The surface of this EndoU domain-containing protein that the binder covers is made mostly of strands and loops. It offers positively charged arginines and lysines, polar groups available for hydrogen bonds, and phenylalanine rings against which a side chain can rest. The binder is a helical miniprotein of 69 residues.

Target sequence: MLEQLEHTESFRENTVKHIFEGEVRRRQAKGYHYVNIEGTAGEAIPDTRVDLGNGVYEVDVKVNGVIKHAKSTIFPDTMSPQEVVDVINEAYNNREYIEGTRNTYSGTAKNGIKIDMFLDKNGKIISAFPSQNQ

Starting binder sequence: HLSDQEKAEAAAAYLLKKYPWLAHMSDDFLTHVGKVYLEAKEAIAQGDEEYAGLKNDEEIALQITEDLY

Predicted complex (target, then binder):
């Protein structure tokens, strides 16, 4: 399923895994912004969900049993993984730099979801996730 | 002697002074960055290969902030 995703040319090599499955590195859980895939290393912690609007919510997550320090913002469960990639690309194409940050950008998809992202020095997406202010 | 919390807060203050771009983060998040920074410095001193690409304090701080999302 995830290996069949299209339009990922602006993503870093590991970004799909980061967003859709989560990662643990250097003893820190990171990523995991879409929960509607079975059998991933990431999982949402029950009863921690807070709706943010536009079908977006935030929730505490863990990845391979490691609790992530910050809540994850989650793309709507009604979107397919390919729709998530497509709205990330829409936001990427209209992205604006967030002043005072090192590498943070924000854009808005056609469906109105505001998406924040970190870019590397080559402009590739390290991570992308719904903004907390929907 | 400083507690672990006090050490994390001191590290966060050090990083914020050197790298003002950290100022957009909450105090709780900055304390977490300080804690993980100290862990990273110890791991680097021990030669941990998982940390080998983090060449200086700014790269450590940036990686930690990116890891939170």
């Amino acid at each position: 399923m995830l290996e069949q995703l299209e339009h990922t040319e602006s993503f870093r090599e590991n970004t799909v895994k980061h967003i859709f499955e989560g990662e643990v590195r250097r003893r820190q859980a990171k990523g995991y912004h879409y929960v509607n895939i079975e059998g991933t290393a990431g999982e949402a912690i029950p009863d921690t969900r807070v709706d943010l609007g536009n079908g977006v919510y935030e929730v505490d997550v863990k990845v391979n049993g490691v609790i992530k320090h910050a809540k994850s913002t989650i793309f709507p469960d009604t979107m397919s993984p390919q729709e998530v990639v497509d709205v990330i690309n829409e936001a990427y194409n209209n992205r604006e730099y967030i002043e005072g940050t090192r590498n943070t950008y924000s854009g808005t998809a056609k469906n109105g979801i505001k998406i924040d992202m970190f870019l590397d020095k080559n402009g590739k997406i390290i991570s992308a996730f719904p903004s907390q202010n929907q | 002697h400083l507690s672990d919390q006090e050490k994390a807060e001191a590290a966060a203050a050090y990083l914020l002074k050197k790298y003002p771009w950290l100022a957009h983060m909450s105090d709780d998040f900055l304390t977490h960055v300080g804690k993980v920074y100290l862990e990273a410095k110890e791991a680097i001193a021990q030669g941990d290969e998982e940390y080998a690409g983090l060449k200086n304090d700014e790269e450590i701080a940036l990686q930690i902030t990116e890891d939170l999302y």

Every structure and binding outcome here is computed, not measured.

At the start, binder Trp21 and His24 in helix 2 lie against the target loop around Thr101. In helix 3, binder His32 and Val36 meet target His69 and Gln28, and the following loop leans on target Arg26. Helix 4 and the binder's tail reach target Lys30, Asn103, Phe118 and Phe129. Each variant is made from the working design, meaning the best so far, and is compared with it.

Mutating binder Glu50 to Ile seems to hurt predicted binding. This loop glutamate rests against target Arg26, hydrogen bonds to it through its own backbone, and uses its side chain to bond to the arginine's backbone. Isoleucine preserves the first two interactions, but a hydrocarbon side chain cannot supply the third. That loss may explain the result, along with binder Val36 slipping away from target Gln28. Glu50 stays.

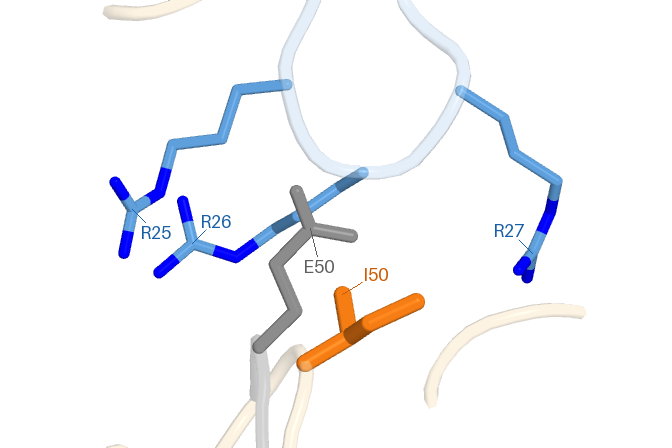
Binder Glu50 to Ile, with the old side chain in gray, the new one in orange, and target Arg25, Arg26 and Arg27 in blue. In every panel, a dashed line is a polar contact in that particular model; some don't hold up in repeat predictions, and the text doesn't count them.

With binder Glu66 changed to His, modelled engagement of the target is reduced. In helix 4, the glutamate hydrogen bonds to target Asn103 and lies against target Phe118. Histidine does both as well, and binder Phe29 even gains a contact with target Ala70, so the contacts do not explain the decline. Giving up a negative charge near a basic surface is one possible cause. The mutation is dropped.

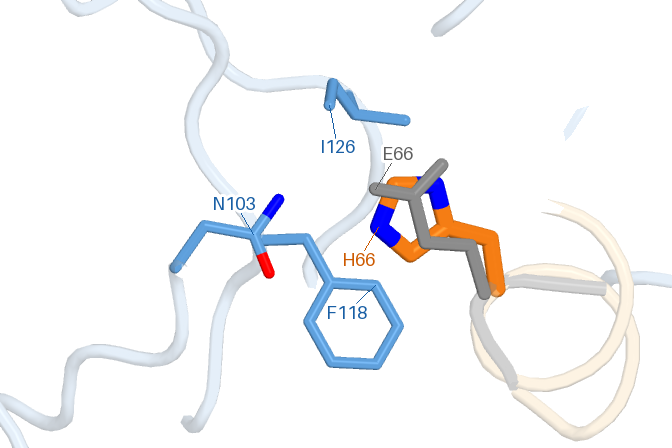
Binder Glu66 to His, beside target Asn103, Phe118 and Ile126.

As far as predicted binding goes, pairing binder Glu39 to Lys with Asp67 to Gln is detrimental. Glu39 in helix 3 only grazes target Gln28, whereas Asp67 in helix 4 forms salt bridges with target Arg26 and Lys30. The variant cannot be placed reliably on the target. Both mutations make the binder less negative, which plausibly suits this basic patch poorly, and neither is kept.

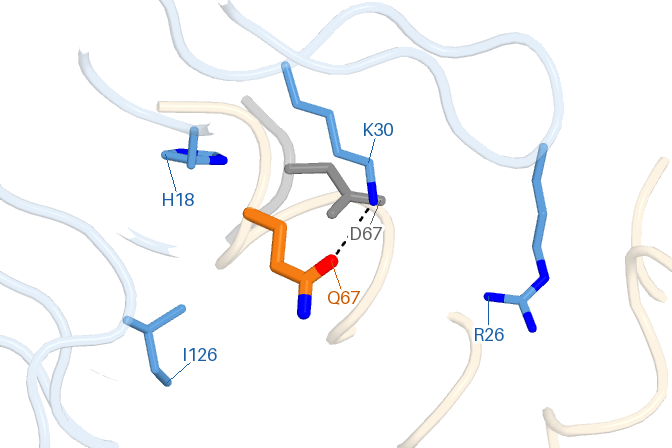
Binder Asp67 to Gln, with target His18, Arg26, Lys30 and Ile126.

Judged against the working design, a binder carrying Val36 to Ser and Glu66 to Phe has a looser predicted hold. Serine offers less nonpolar surface than the valine that touches target Gln28, and a phenylalanine side chain cannot reproduce the glutamate's hydrogen bond to target Asn103. Either could matter, but the modelled arrangement is too uncertain to say. The working design is unchanged.

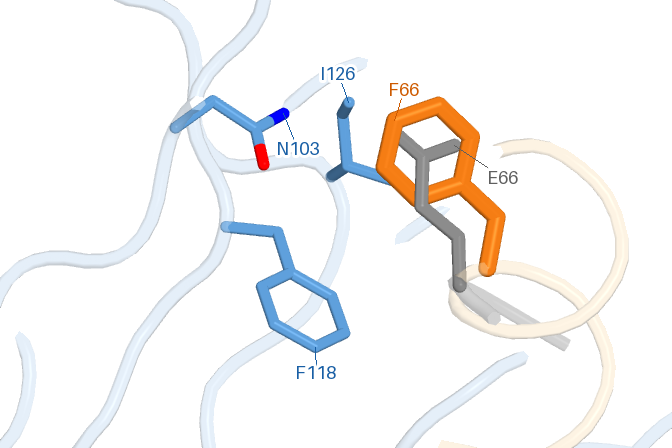
Binder Glu66 to Phe, near target Asn103, Phe118 and Ile126.

Changing binder Tyr51 to Asp looks neutral for predicted binding. The loop tyrosine lies against target Arg26, and aspartate replaces that contact with a salt bridge. Binder Asp28 and Phe29 also gain contacts around target His69, but binder Glu50 loses its interactions with Arg26. The gains and losses appear to cancel, which shows why a new salt bridge must be weighed together with its neighbours. Tyr51 remains.

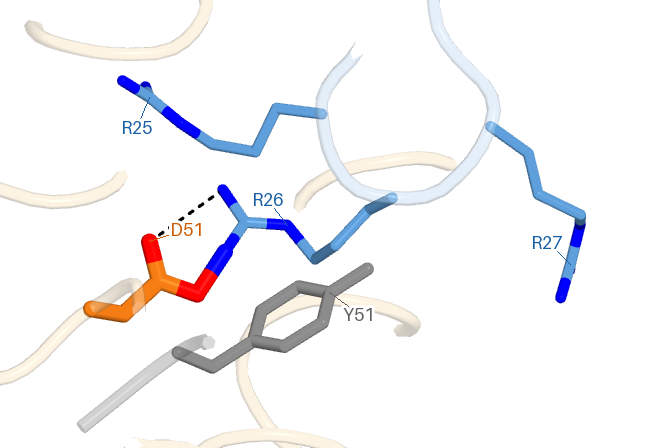
Binder Tyr51 to Asp, alongside target Arg25, Arg26 and Arg27.

When binder Trp21 to Asn is combined with His24 to Lys, computed engagement falls sharply. The tryptophan covers target Thr101 and Arg102, and the histidine also touches Thr101. No dependable pose emerges for the variant. Losing a broad ring that can lie along an arginine is a reasonable suspect, although the paired change does not isolate it. Both mutations are discarded.

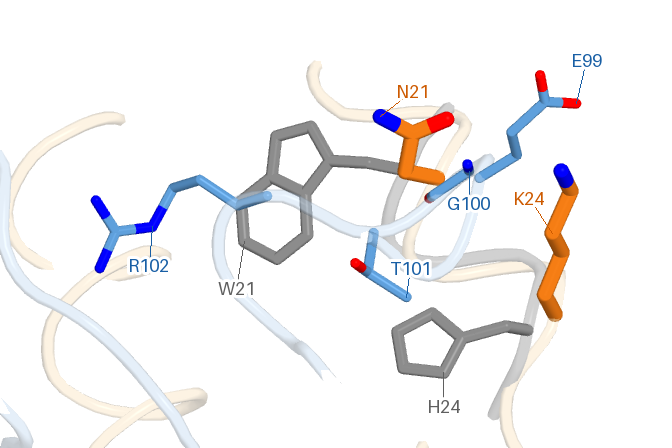
Binder Trp21 to Asn and His24 to Lys, with target Glu99, Gly100, Thr101 and Arg102.

For expected binding, binder Trp21 to Leu together with Asp67 to Trp is strongly detrimental. Leucine is still hydrophobic but offers less surface to target Thr101 and Arg102. At position 67, a bulky neutral ring replaces the charge that pairs with target Arg26 and Lys30. Two separate patches may suffer at once, though the new contacts cannot be read with confidence. The pair is set aside.

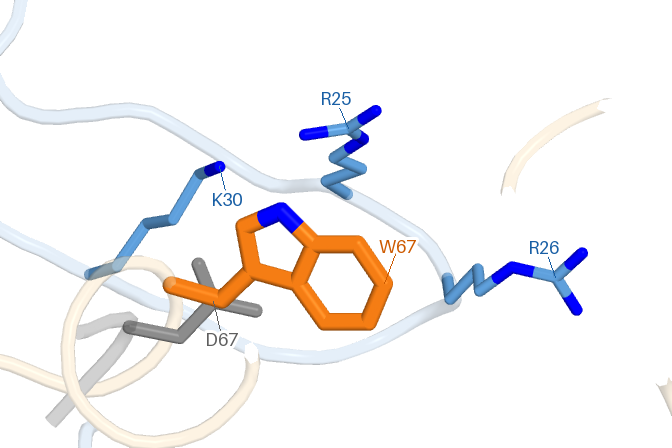
Binder Asp67 to Trp, near target Arg25, Arg26 and Lys30.

Compared with the working design, the binder Val36 to Glu variant is predicted to hold the target more loosely. Valine simply rests against target Gln28, while glutamate hydrogen bonds to both Gln28 and target His69 and lies against the latter. These richer contacts do not account for the outcome. Perhaps the bonds fail to repay the cost of stripping water from a carboxylate. Valine is retained.

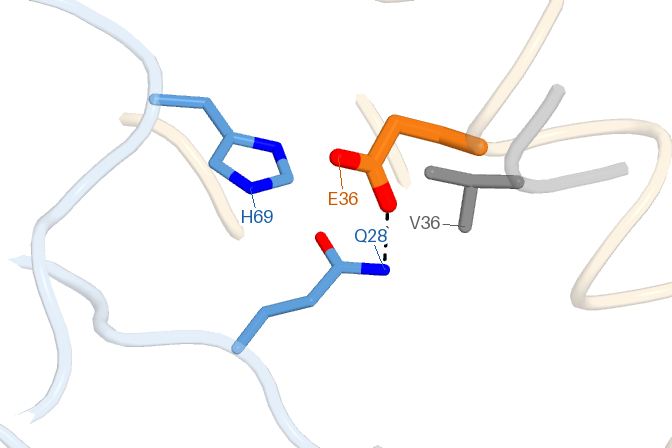
Binder Val36 to Glu, with target Gln28 and His69.

Mutating binder Glu66 to Arg and Tyr69 to Phe seems to hurt predicted binding badly. The first reverses the charge beside target Asn103. The second removes the hydroxyl from the terminal residue, which lies against target Phe118 and Phe129 and bonds through its backbone to target His18. Charge reversal is chemically the more drastic step, but without a trustworthy pose or separate variants the blame stays unassigned. Neither mutation carries forward.

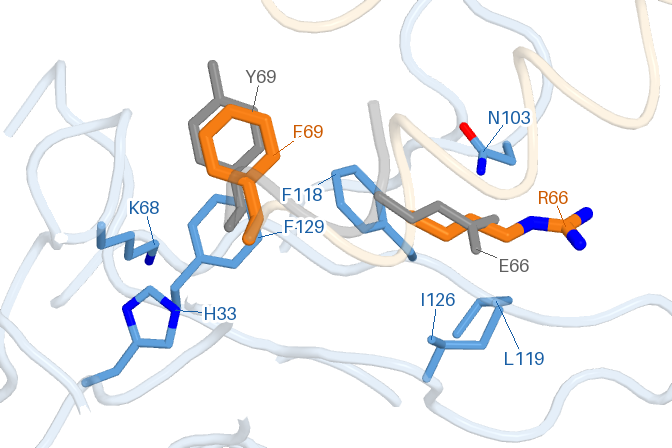
Binder Glu66 to Arg and Tyr69 to Phe, among target residues including Asn103, Phe118 and Phe129.

The effect of binder Asp67 to Gln on its own is reduced engagement in the model. Glutamine still touches target Lys30 and hydrogen bonds to it, but the salt bridges to Lys30 and target Arg26 are gone. Binder Gln63 and Leu68 also lose contacts, and new links from binder Asp48 and Tyr51 to target Arg27 do not compensate. This suggests that charge matters at position 67 beyond hydrogen bonding alone, and the aspartate stays.

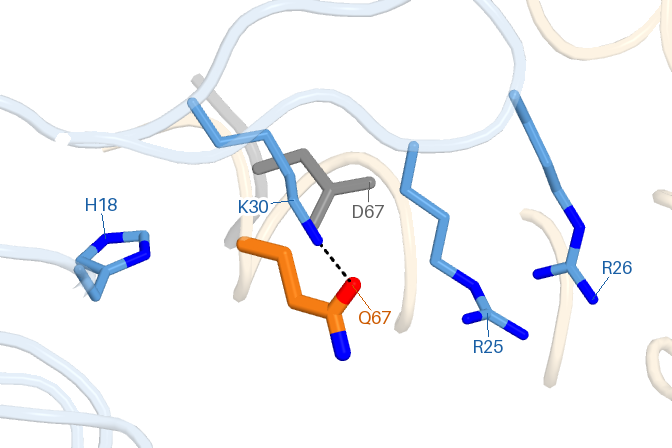
Binder Asp67 to Gln, beside target His18, Arg25, Arg26 and Lys30.

In terms of predicted binding, binder Val36 to Tyr with Glu39 to Asp is detrimental. Tyrosine keeps the contact with target Gln28, and residue 39 remains peripheral, now brushing target Arg27. Farther away, the binder's C-terminal end gains some contacts, but its Glu58 loses a salt bridge to target Arg102 and its Glu66 loses the bond to target Asn103. Changes in helix 3 may thus disturb how helix 4 sits. The variant is not adopted.

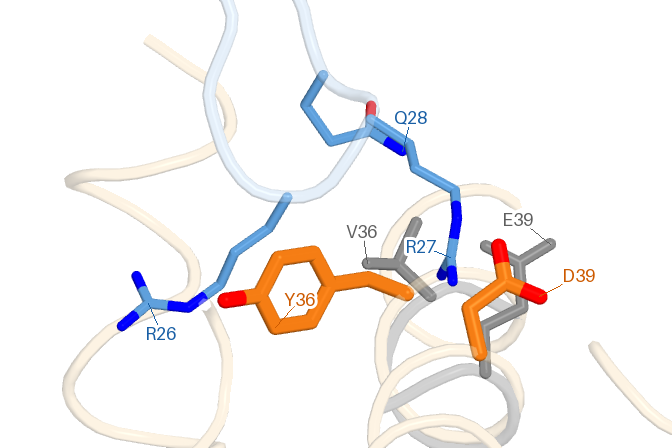
Binder Val36 to Tyr and Glu39 to Asp, with target Arg26, Arg27 and Gln28.

Set against the working design, a binder with Leu54 to Phe and Tyr69 to Lys has a firmer predicted hold. The loop leucine hardly reaches target Arg26, whereas phenylalanine settles against it, as aromatic rings often do with arginine. Lysine maintains the contacts with target Phe118 and Phe129, presumably through its long hydrocarbon stem, and its backbone bonds to target His33 and Ser127 instead of His18. Binder Met25, Phe29 and His32 gain contacts too, while binder Glu50 and Gln63 give some up. Either mutation could be responsible, and both enter the working design.

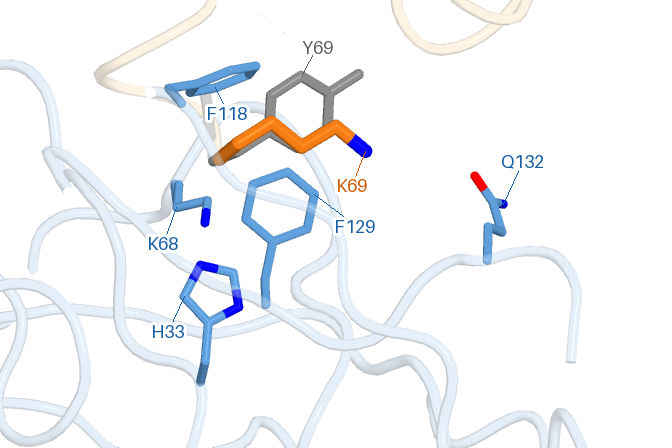
Binder Tyr69 to Lys, among target His33, Lys68, Phe118, Phe129 and Gln132.

Changing binder Phe54 to Tyr and Lys69 to Thr appears to damage predicted binding severely. Tyrosine adds a hydroxyl to the ring that meets target Arg26, and the short, branched threonine may be unable to reach across target Phe118 and Phe129. These are chemical inferences only, since the variant has no reliable placement. Phe54 and Lys69 remain.

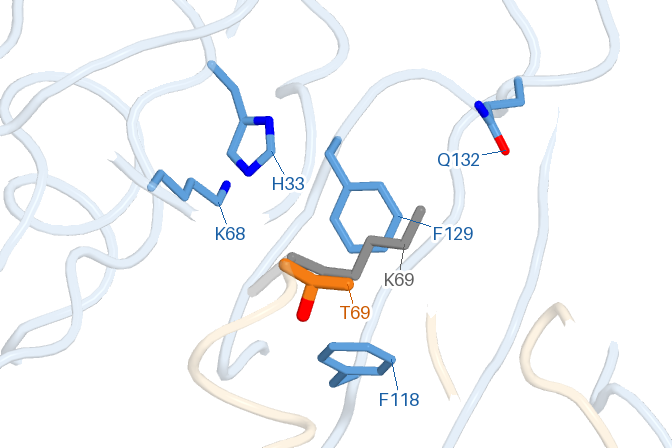
Binder Lys69 to Thr, among target His33, Lys68, Phe118, Phe129 and Gln132.

With binder His24 to Lys and Gln46 to Arg, computed engagement is lower than in the working design. The histidine touches target Ile98 and Thr101, but lysine finds no lasting partner, and position 46 in helix 3 has none before or after. The binder also adopts a different pose, so the decline cannot be pinned on one lost contact. Both mutations are dropped.

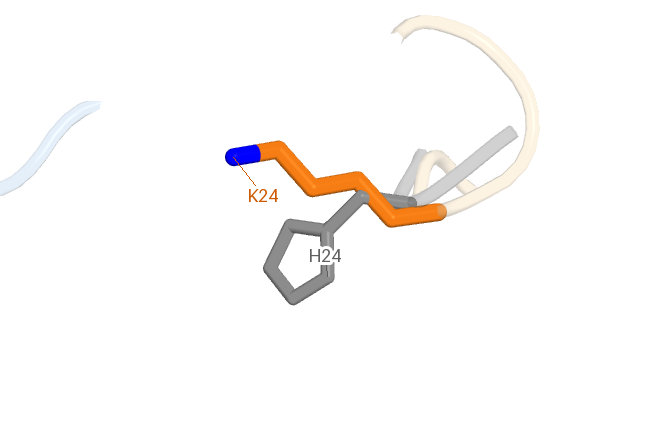
Binder His24 to Lys, with the old binder laid onto the new pose and no target residue close enough to draw.

As far as modelled binding goes, binder Phe29 to Asn is highly beneficial. In helix 3, phenylalanine rests on target Ala70, whereas asparagine hydrogen bonds to target His69. Binder Asp28 now bonds to that histidine too, and binder His32 trades a bond to its backbone for bonds to its side chain and to target Gln28. The smaller, polar residue seems to let a hydrogen bond network form, outweighing contacts lost by binder Trp21 and Met25. Asn29 joins the working design.

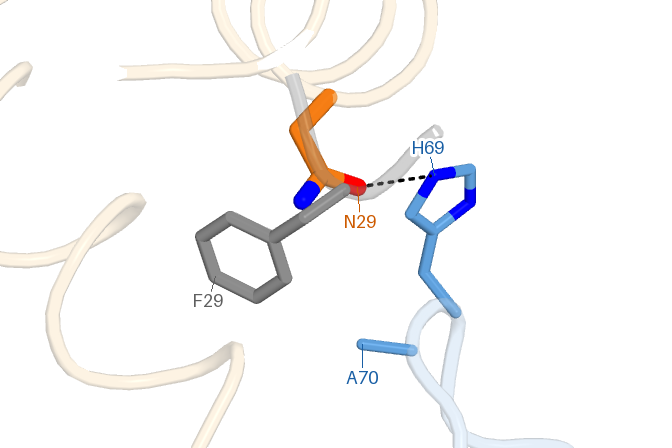
Binder Phe29 to Asn, beside target His69 and Ala70.

Judged against the working design, a binder with His24 to Lys and Lys55 to Glu has a predicted hold that is neither firmer nor looser. This time Lys24 keeps the histidine's contact with target Thr101 and also reaches target Gly100, while loop position 55 makes no stable contact in either form. Binder Trp21 regains target Thr101, and binder Glu50 recovers its backbone bond to target Arg26, without net benefit. Lysine at position 24 is thus tolerated in this setting, but the pair is not kept.

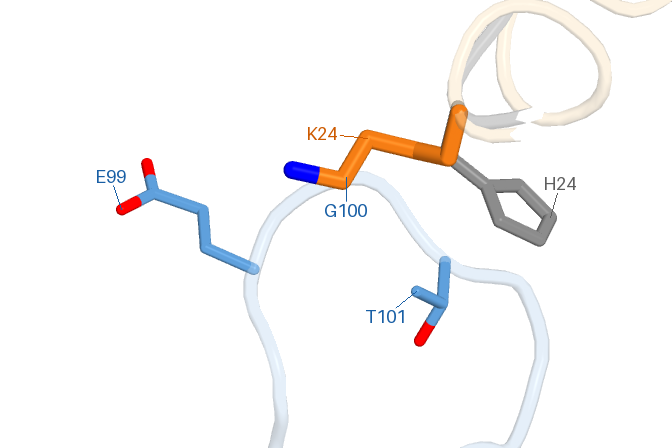
Binder His24 to Lys, near target Glu99, Gly100 and Thr101.

The best design overall carries Phe29 to Asn, Leu54 to Phe and Tyr69 to Lys. It is predicted to bind far better than the start, with a confidently modelled interface.

Final binder sequence: HLSDQEKAEAAAAYLLKKYPWLAHMSDDNLTHVGKVYLEAKEAIAQGDEEYAGFKNDEEIALQITEDLK

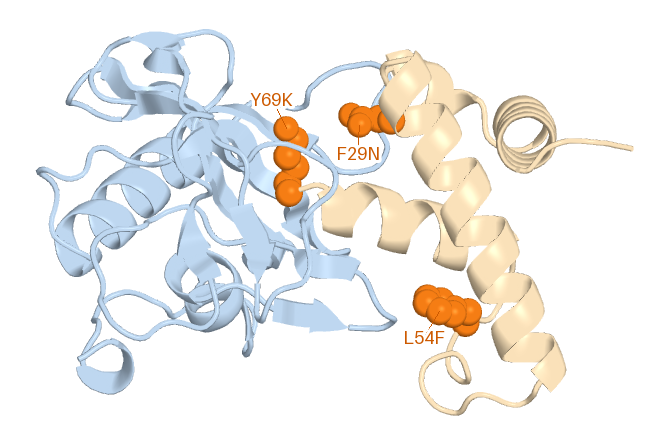
The whole final complex, with the target in pale blue, the binder in pale orange, and the side chains that differ from the start as orange spheres.

Against this target, the predictions favor polar partners around target His69, supplied by binder Asp28, Asn29 and His32, with asparagine at 29 the clearest single gain. They also favor binder Phe54 against target Arg26 together with the long Lys69 side chain across target Phe118 and Phe129, a benefit seen only for the pair. Acidic residues are preferred at binder positions 50, 66 and 67, facing target Arg26, Asn103 and Lys30 respectively. A compact valine at 36 suits target Gln28, and binder Trp21 appears worth keeping against target Arg102, although it is only ever replaced alongside another mutation.

The predictions argue against removing those acids or putting glutamate at binder position 36. More tentatively, they disfavor serine or tyrosine at 36 and small side chains at 21 or 69. An added hydrogen bond or salt bridge is no guarantee of better predicted binding, so each mutation is best judged by what happens across the whole interface.